# Designing a nanobody against a bAvd family protein

The target is a bacterial bAvd family protein from a diversity-generating retroelement.

Target sequence: MHQFKELKVWNNTRLLVKEIYIHTESFPKEEVFGLTNQIRRSAISISSNIAEGCGRESSIEFARFLDLANGSAFELESQLILANDLNFLSDTDF

Starting nanobody: QVQLVESGGGLVQPGRSLRLSCAASGYLFIFNIYAWYRQAPGKQRELVASILFTILKYYADSVKGRFTISRDNGKNTVYLQMNSLKPEDTAVYYCNVVNTDYWGQGTQVTVSS

A model of the two together, with the target as the first chain:
Amino acid sequence: MHQFKELKVWNNTRLLVKEIYIHTESFPKEEVFGLTNQIRRSAISISSNIAEGCGRESSIEFARFLDLANGSAFELESQLILANDLNFLSDTDF
Amino acid sequence: QVQLVESGGGLVQPGRSLRLSCAASGYLFIFNIYAWYRQAPGKQRELVASILFTILKYYADSVKGRFTISRDNGKNTVYLQMNSLKPEDTAVYYCNVVNTDYWGQGTQVTVSS
Repeated sequence: MHQFKELKVWNNTRLLVKEIYIHTESFPKEEVFGLTNQIRRSAISISSNIAEGCGRESSIEFARFLDLANGSAFELESQLILANDLNFLSDTDF
Repeated sequence: QVQLVESGGGLVQPGRSLRLSCAASGYLFIFNIYAWYRQAPGKQRELVASILFTILKYYADSVKGRFTISRDNGKNTVYLQMNSLKPEDTAVYYCNVVNTDYWGQGTQVTVSS
């Protein structure tokens, strides 16, 4: 558990979650409990699985949580593609 | 463990195009943000473009409308399509995984007549 804050990959998930919240702020308000919620949950799930993996002592268990995080990432990408298809995503600046 | 290798640079005339590739090897997550940076002689390294997944893209104002970043998840490769090149685009271009020390060695782009 104590190492997850120091892992490069977990720090990258913090950036990921921030970017997802920023890019979904302009979504239609009717999506607050729809696609916006699902996208944000998927992003958080990536971070949560990485943190959970860091709490495991074995490399095999850590790898399993990395696989779960990767699954959440594929889910998130599919949801972002759907958002783009629906024209919810605009050109974005940092 | 992660290696980034840029390719596709060269010498071209103004107004022409180049396509840079950044091949990543090693264990990388699809949620990593990839970026292209460039550094001209005597200048600080500057962000050119970044991409999250295949969808969320950022471009520096100086390249908007001329450069396109893209990503092939299956090949673990990120591309920078550079159109309408100007002498000011002359630099070494680097691929980077954002918020990490993972950098490629760079590929030279020279735009001159």

The site is mostly helical, with a loop running from target Leu89 to Phe94. The nanobody's CDR1 loop lies against target residues including Val9, Leu16, Ala73 and Phe74, while CDR2 reaches from target Glu77 and Leu80 to that loop. Numbering is sequential along each chain, with no antibody numbering scheme, and all swaps are in the binder.

Every structure and binding effect here is computed, and none is measured.

## Step 1

What happens to binding if we swap isoleucine 30 to arginine, leucine 52 to isoleucine and phenylalanine 53 to leucine?

Result: Predicted binding gets weaker.

In CDR1, Arg30 gains a salt bridge with target Glu77. In CDR2, Ile52 trades target Leu16 for Glu19, and the smaller Leu53 no longer reaches target Leu80. Lost hydrophobic packing may outweigh the new charge pair. The starting design stays.

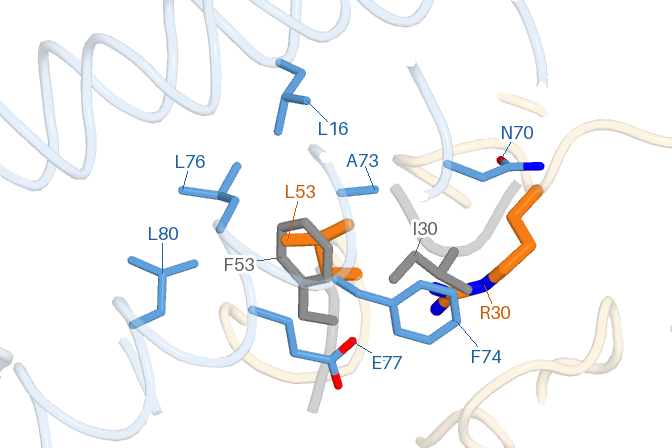
Phenylalanine 53 to leucine and isoleucine 30 to arginine near target Phe74, Glu77 and Leu80, with old side chains gray, new ones orange and target residues blue. Only one of the repeated predictions is pictured each time, with dashes for its possible hydrogen bonds; the text goes by what most predictions agree on, which may be fewer bonds.

## Step 2

What is the net effect of swapping leucine 52 to aspartate, leucine 56 to asparagine and asparagine 99 to tyrosine?

Result: A large net loss in predicted binding.

No reliable pose emerges. The two leucines originally pack against target Leu16, His23 and Leu89, and polar replacements probably suit that largely greasy surface poorly. Tyr99 also adds bulk in CDR3. We keep none of these.

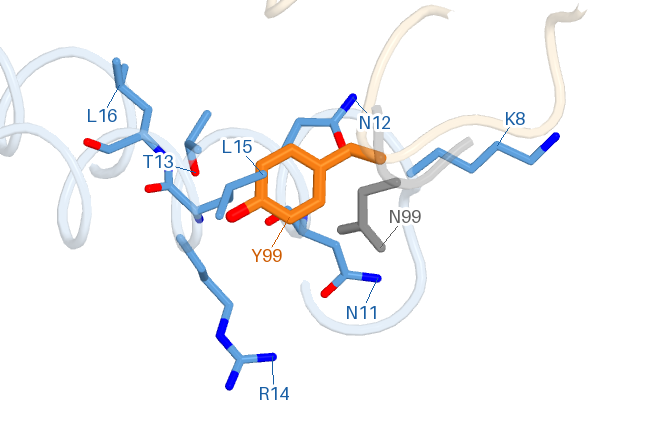
Asparagine 99 to tyrosine, overlaid on the earlier pose near target Asn11, Asn12 and Leu15.

## Step 3

Is complex formation favored or disfavored by swapping phenylalanine 31 to valine, leucine 56 to asparagine and threonine 100 to histidine?

Result: Disfavored, in the prediction.

Val31 keeps target Val9 and Thr13 but loses Leu16, Ile46 and Ala73, suggesting that it underfills the ring's space. Asn56 leaves target His23 and Leu89 for Glu19, His100 only grazes target Lys8, and the whole binder shifts. The swaps are dropped.

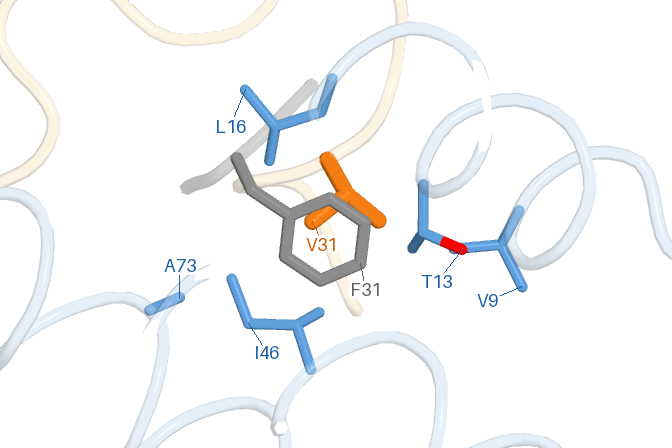
Phenylalanine 31 to valine among target Val9, Thr13, Leu16, Ile46 and Ala73.

## Step 4

How does binding respond if we swap leucine 52 to isoleucine, phenylalanine 53 to glycine and isoleucine 55 to threonine?

Result: Predicted binding gets much weaker.

The variant has no dependable placement. Glycine removes the ring that lies on target Leu76, Glu77 and Leu80, and threonine brings a hydroxyl toward target Ile81. Both plausibly erode CDR2's hydrophobic face, and we move on without them or Ile52.

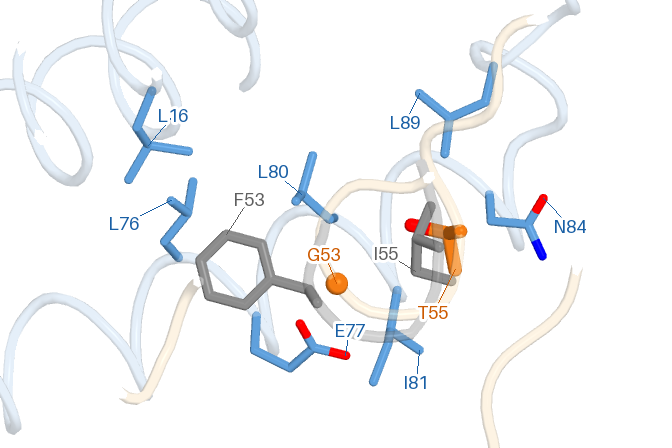
Isoleucine 55 to threonine and phenylalanine 53 to glycine near target Leu76, Leu80, Ile81 and Asn84.

## Step 5

What is the net effect of swapping phenylalanine 53 to tyrosine, tyrosine 58 to tryptophan and threonine 100 to glycine?

Result: A large predicted loss.

Again the pose is uncertain. Tyr53 adds a hydroxyl beside target leucines, and Trp58 enlarges a ring resting on target Asp93. Either could fit badly, while Thr100 has little contact to lose. The starting design remains.

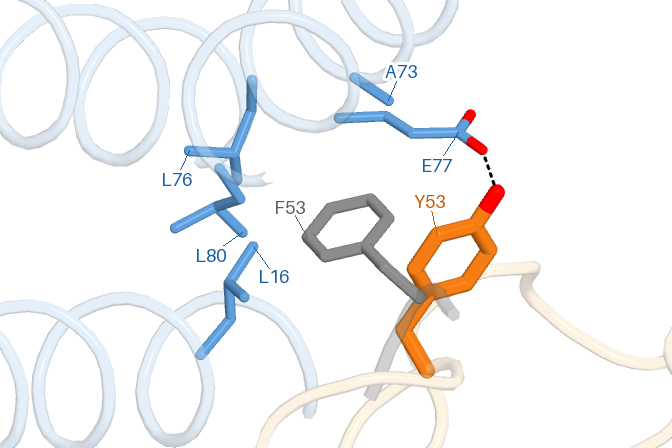
Phenylalanine 53 to tyrosine near target Leu76, Glu77 and Leu80.

## Step 6

Is the complex favored or disfavored by swapping isoleucine 30 to arginine, leucine 56 to isoleucine and tyrosine 58 to serine?

Result: Favored, as computed.

Arg30 pairs with target Glu77, and Ile56 keeps target His23 while trading Leu89 for Leu80. Ser58 hydrogen-bonds to target Thr92 and packs against Phe94. Binder Lys57 and Tyr59 make backbone-to-backbone hydrogen bonds with target Thr92, so the small serine may let the chains lie closer. All three swaps enter the best design so far.

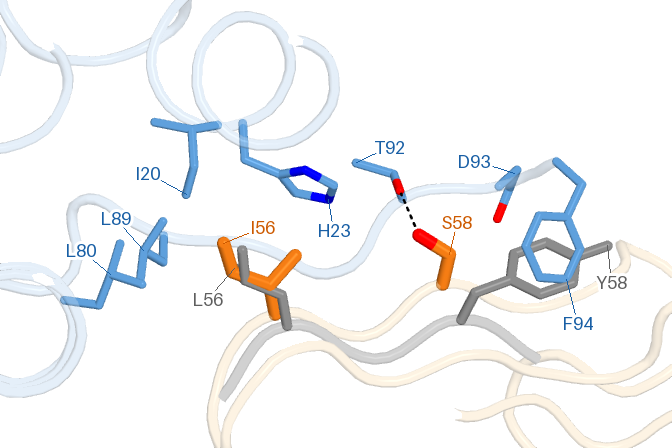
Leucine 56 to isoleucine and tyrosine 58 to serine beside target His23, Leu80, Thr92 and Phe94.

## Step 7

What happens to binding with leucine 52 to isoleucine, tyrosine 59 to histidine and asparagine 99 to leucine?

Result: Predicted binding falls sharply.

No convincing pose is found. The swaps alter side chains that touch target Leu16 and Asp91, plus one that skims target Asn11, Asn12 and Leu15. Those contacts do not reveal the cause, and the step 6 design stays.

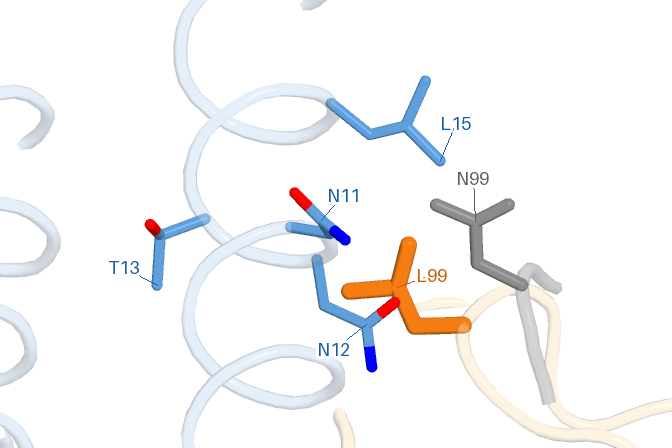
Asparagine 99 to leucine, overlaid on the earlier pose near target Asn11, Asn12 and Leu15.

## Step 8

What is the net effect of swapping arginine 30 to phenylalanine, isoleucine 56 to valine and tyrosine 59 to arginine?

Result: Essentially no net effect on predicted binding.

Phe30 gives up the salt bridge but adds packing on target Phe74. Val56 moves to target Leu15, Leu16 and Glu19, while Arg59 loses steady contact. New packing by binder Phe31 may offset the losses. The best design so far is unchanged.

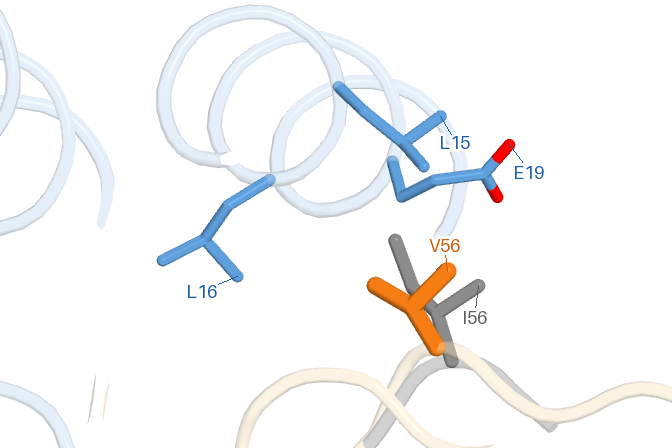
Isoleucine 56 to valine near target Leu15, Leu16 and Glu19, with the old binder overlaid on the new pose.

## Step 9

Is complex formation favored or disfavored by swapping phenylalanine 29 to tryptophan, asparagine 32 to leucine and asparagine 99 to tyrosine?

Result: Strongly disfavored, in the prediction.

Trp29 retains target Val9 and Leu66, Leu32 packs on target Asn12, and Tyr99 on target Asn11 and Leu15. Yet binder Phe31 loses target Leu16, and binder Lys57 loses its backbone bond to target Thr92. Added bulk may disturb the fit, though the contacts explain little of so large a drop. Nothing is kept.

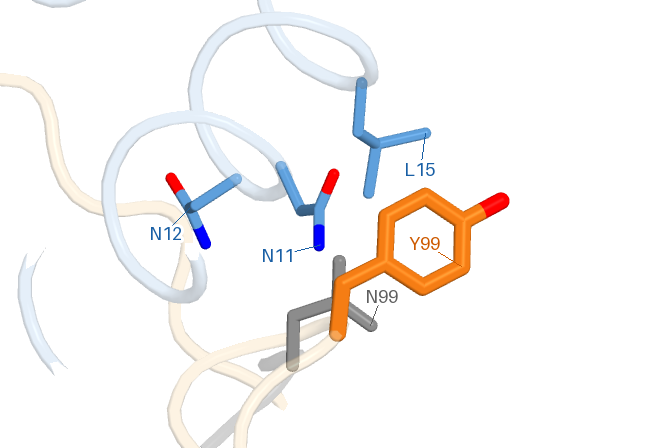
Asparagine 99 to tyrosine beside target Asn11, Asn12 and Leu15.

## Step 10

What happens to binding if we swap asparagine 32 to histidine, leucine 52 to isoleucine and isoleucine 55 to valine?

Result: Predicted binding improves.

His32 packs against target Ala73, where Asn32 only brushes target Asn12. Ile52 moves from target Leu16 to Glu19, and Val55 keeps target Leu80, Ile81 and Asn84 with a smaller side chain. The gain comes despite losing binder Arg30's salt bridge, and no single swap can be credited. All three are carried forward.

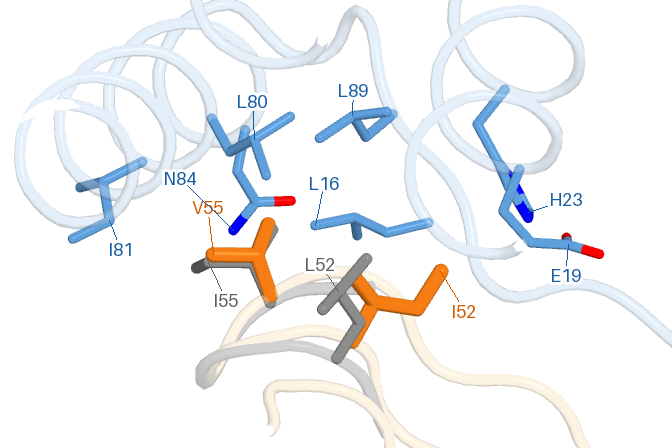
Isoleucine 55 to valine and leucine 52 to isoleucine near target Leu16, Glu19, Leu80 and Ile81.

## Step 11

What is the net effect of swapping phenylalanine 53 to isoleucine, lysine 57 to leucine and tyrosine 102 to phenylalanine?

Result: A large net loss in predicted binding.

The pose becomes unreliable. Phe53 spans target Leu16, Ala73, Leu76, Glu77 and Leu80, which a branched isoleucine probably cannot match. Lys57 binds target Thr92 through its backbone and Tyr102 touches target Lys8, so those swaps may also contribute. The step 10 design stays.

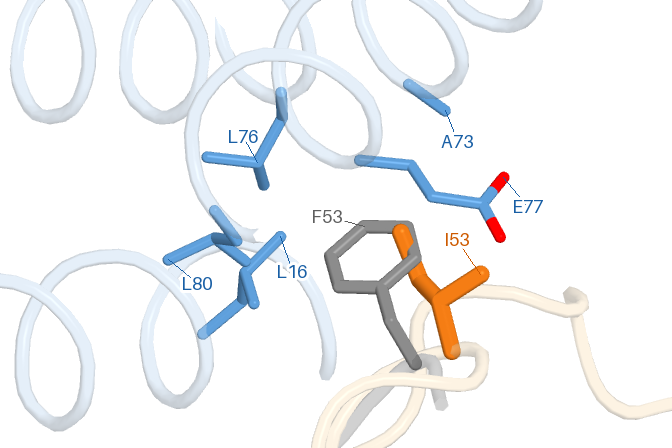
Phenylalanine 53 to isoleucine among target Leu16, Ala73, Leu76, Glu77 and Leu80.

## Step 12

Is the complex favored or disfavored by swapping valine 98 to arginine, asparagine 99 to glycine and threonine 100 to serine?

Result: Favored, as computed.

In CDR3, Arg98 replaces a backbone bond to target Asn12 with packing on Leu15 and a salt bridge to Glu19. Its long chain and charged tip suit that pair. Gly99 and Ser100 make little contact and may leave it room, while binder Arg30 regains target Glu77. This becomes the best design so far.

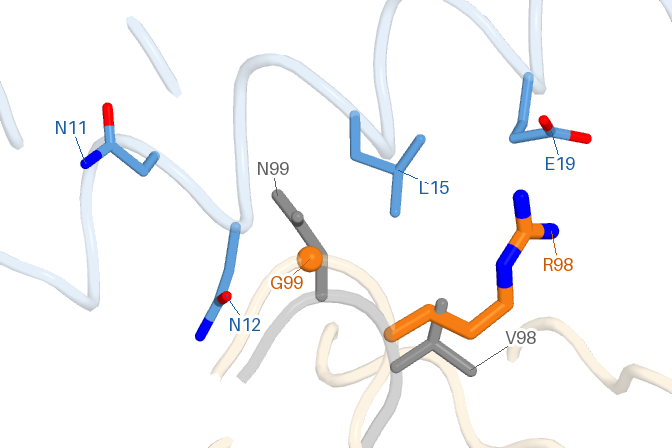
Valine 98 to arginine and asparagine 99 to glycine near target Asn12, Leu15 and Glu19.

## Step 13

How does binding respond to arginine 30 to glycine, isoleucine 33 to valine and phenylalanine 53 to tyrosine?

Result: Predicted binding gets much weaker.

Gly30 loses target Phe74 and Glu77, and Val33 keeps target Leu16 but loses Leu15 and Glu19. Tyr53 hydrogen-bonds to the backbone of target Ala73, apparently without making up for the thinner CDR1 contact. The swaps are dropped.

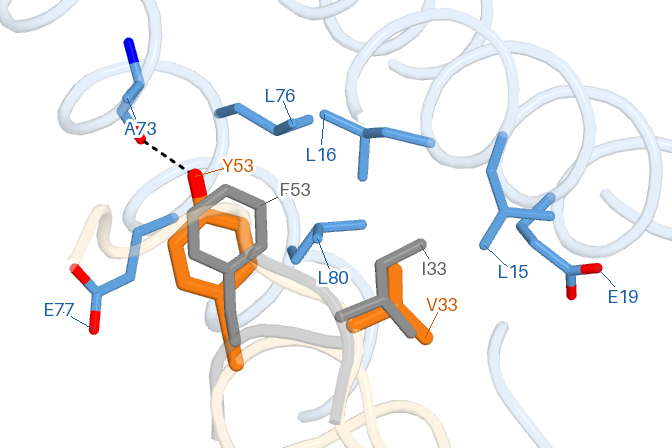
Phenylalanine 53 to tyrosine and isoleucine 33 to valine near target Leu15, Leu16, Ala73 and Leu76.

## Step 14

What is the net effect of swapping histidine 32 to leucine, isoleucine 56 to tyrosine and valine 97 to histidine?

Result: A large predicted loss.

There is no trustworthy pose. Leucine cannot make the side-chain hydrogen bond that histidine offers target Asn12, and Tyr56 may crowd target His23, Leu80 and Leu89. Val97 makes little contact, so its role is unclear. Nothing is kept.

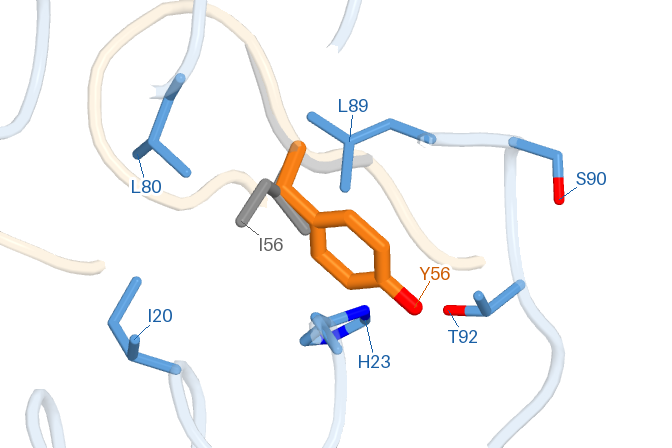
Isoleucine 56 to tyrosine, overlaid on the earlier pose near target His23, Leu80 and Leu89.

## Step 15

Is complex formation favored or disfavored by swapping tyrosine 59 to alanine, arginine 98 to serine and serine 100 to glutamate?

Result: Disfavored, in the prediction.

Ala59 loses packing on target Asp91 and the backbone bonds to Thr92 and Phe94. Ser98 gives up the salt bridge to target Glu19. Glu100 gains a salt bridge to target Lys8 and a hydrogen bond to Asn12, seemingly too little in exchange. The step 12 design stays.

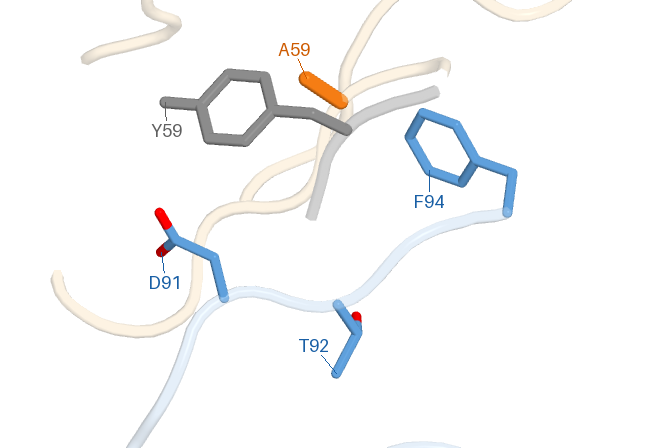
Tyrosine 59 to alanine beside target Asp91, Thr92 and Phe94.

## Step 16

What happens to binding if we swap phenylalanine 53 to serine, serine 58 to leucine and tyrosine 102 to histidine?

Result: Predicted binding falls sharply.

Ser53 trades broad packing for a hydrogen bond to target Glu77. Leu58 packs on target His23 and Thr92 but loses serine's hydrogen bond, and His102 makes no lasting contact. Binder Phe29 also leaves target Val9 and Leu66, suggesting wider disruption. We keep none of these.

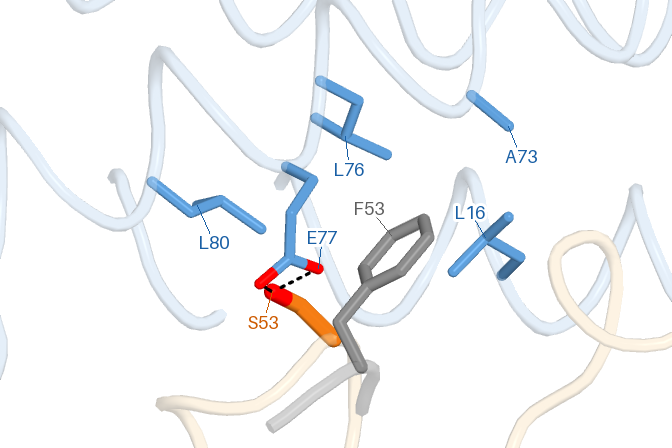
Phenylalanine 53 to serine near target Ala73, Leu76, Glu77 and Leu80.

## Step 17

What is the net effect of swapping arginine 30 to phenylalanine, histidine 32 to leucine and phenylalanine 53 to leucine?

Result: A net loss in predicted binding.

Phe30 packs on target Ala73, Phe74 and Glu77 but forms no salt bridge. Leu32 touches target Asn12 without a hydrogen bond, and Leu53 loses target Ala73 and Leu80. Extra packing at position 30 apparently cannot cover these losses, and the swaps are dropped.

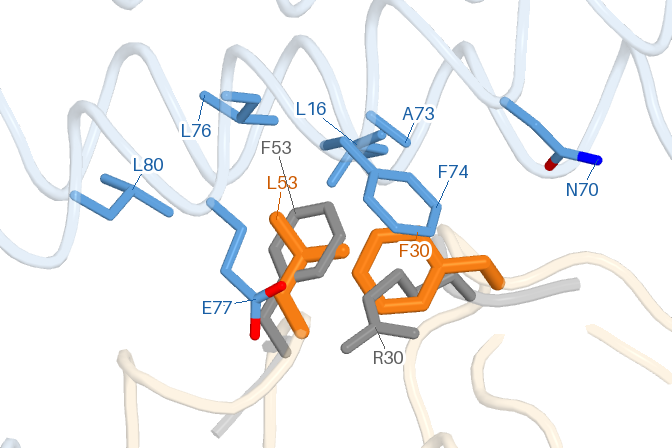
Phenylalanine 53 to leucine and arginine 30 to phenylalanine near target Ala73, Phe74, Glu77 and Leu80.

## Step 18

Is the complex favored or disfavored by swapping phenylalanine 31 to asparagine, phenylalanine 53 to proline and tyrosine 59 to arginine?

Result: Strongly disfavored, as computed.

Asn31 keeps only target Ile46, and Pro53 touches only target Leu16. Arg59 holds the backbone bonds and adds salt bridges to target Asp91 and Asp93, but these seem unable to replace the two rings. Nothing is carried forward.

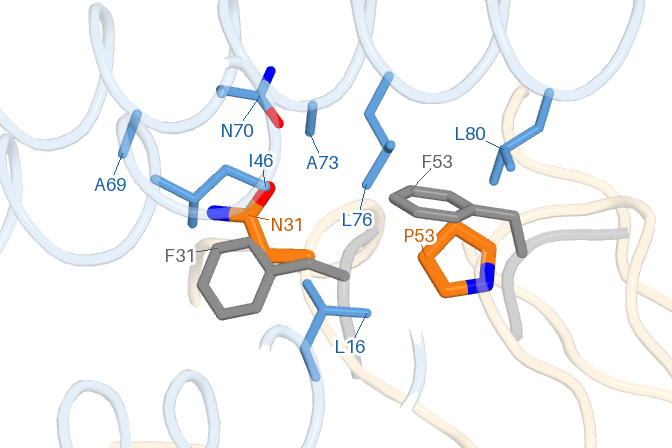
Phenylalanine 31 to asparagine and phenylalanine 53 to proline near target Leu16, Ile46, Ala73 and Leu76.

## The final design

The best design overall comes from step 12 and combines the swaps of steps 6, 10 and 12. It is predicted to bind far better than the starting nanobody, with a confidently modelled interface.

Final sequence: QVQLVESGGGLVQPGRSLRLSCAASGYLFRFHIYAWYRQAPGKQRELVASIIFTVIKSYADSVKGRFTISRDNGKNTVYLQMNSLKPEDTAVYYCNVRGSDYWGQGTQVTVSS

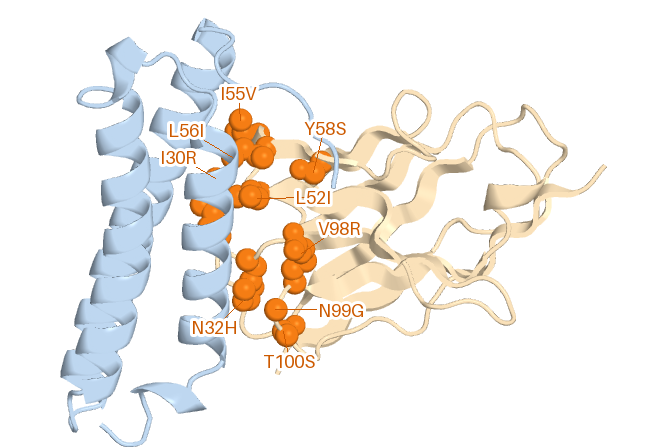
The final complex, with the target pale blue, the binder pale orange and side chains that differ from the start as orange spheres.

## What this target wants

Because the swaps come in groups, these preferences are inferences. The predictions favor a hydrophobic center, with binder Phe53 on target Ala73, Leu76 and Leu80, and binder Phe31 on target Val9, Thr13 and Ile46. Every variant replacing either ring fares worse. Binder Phe29 and the compact aliphatic side chains at 33, 52, 55 and 56 extend this packing.

Around it, the predictions favor matched polar partners: binder Arg30 and Thr54 with target Glu77, binder Arg98 with target Glu19, and binder His32 with target Asn12. Binder residues 57 to 59 pair with the target loop at Thr92 and Phe94, where a small, polar serine suits position 58.

The predictions argue against polar swaps at binder positions 52, 55 and 56, a large ring at 56, leucine at 32 and bulky side chains at 99. Above all, they disfavor giving up central packing for an extra hydrogen bond or salt bridge.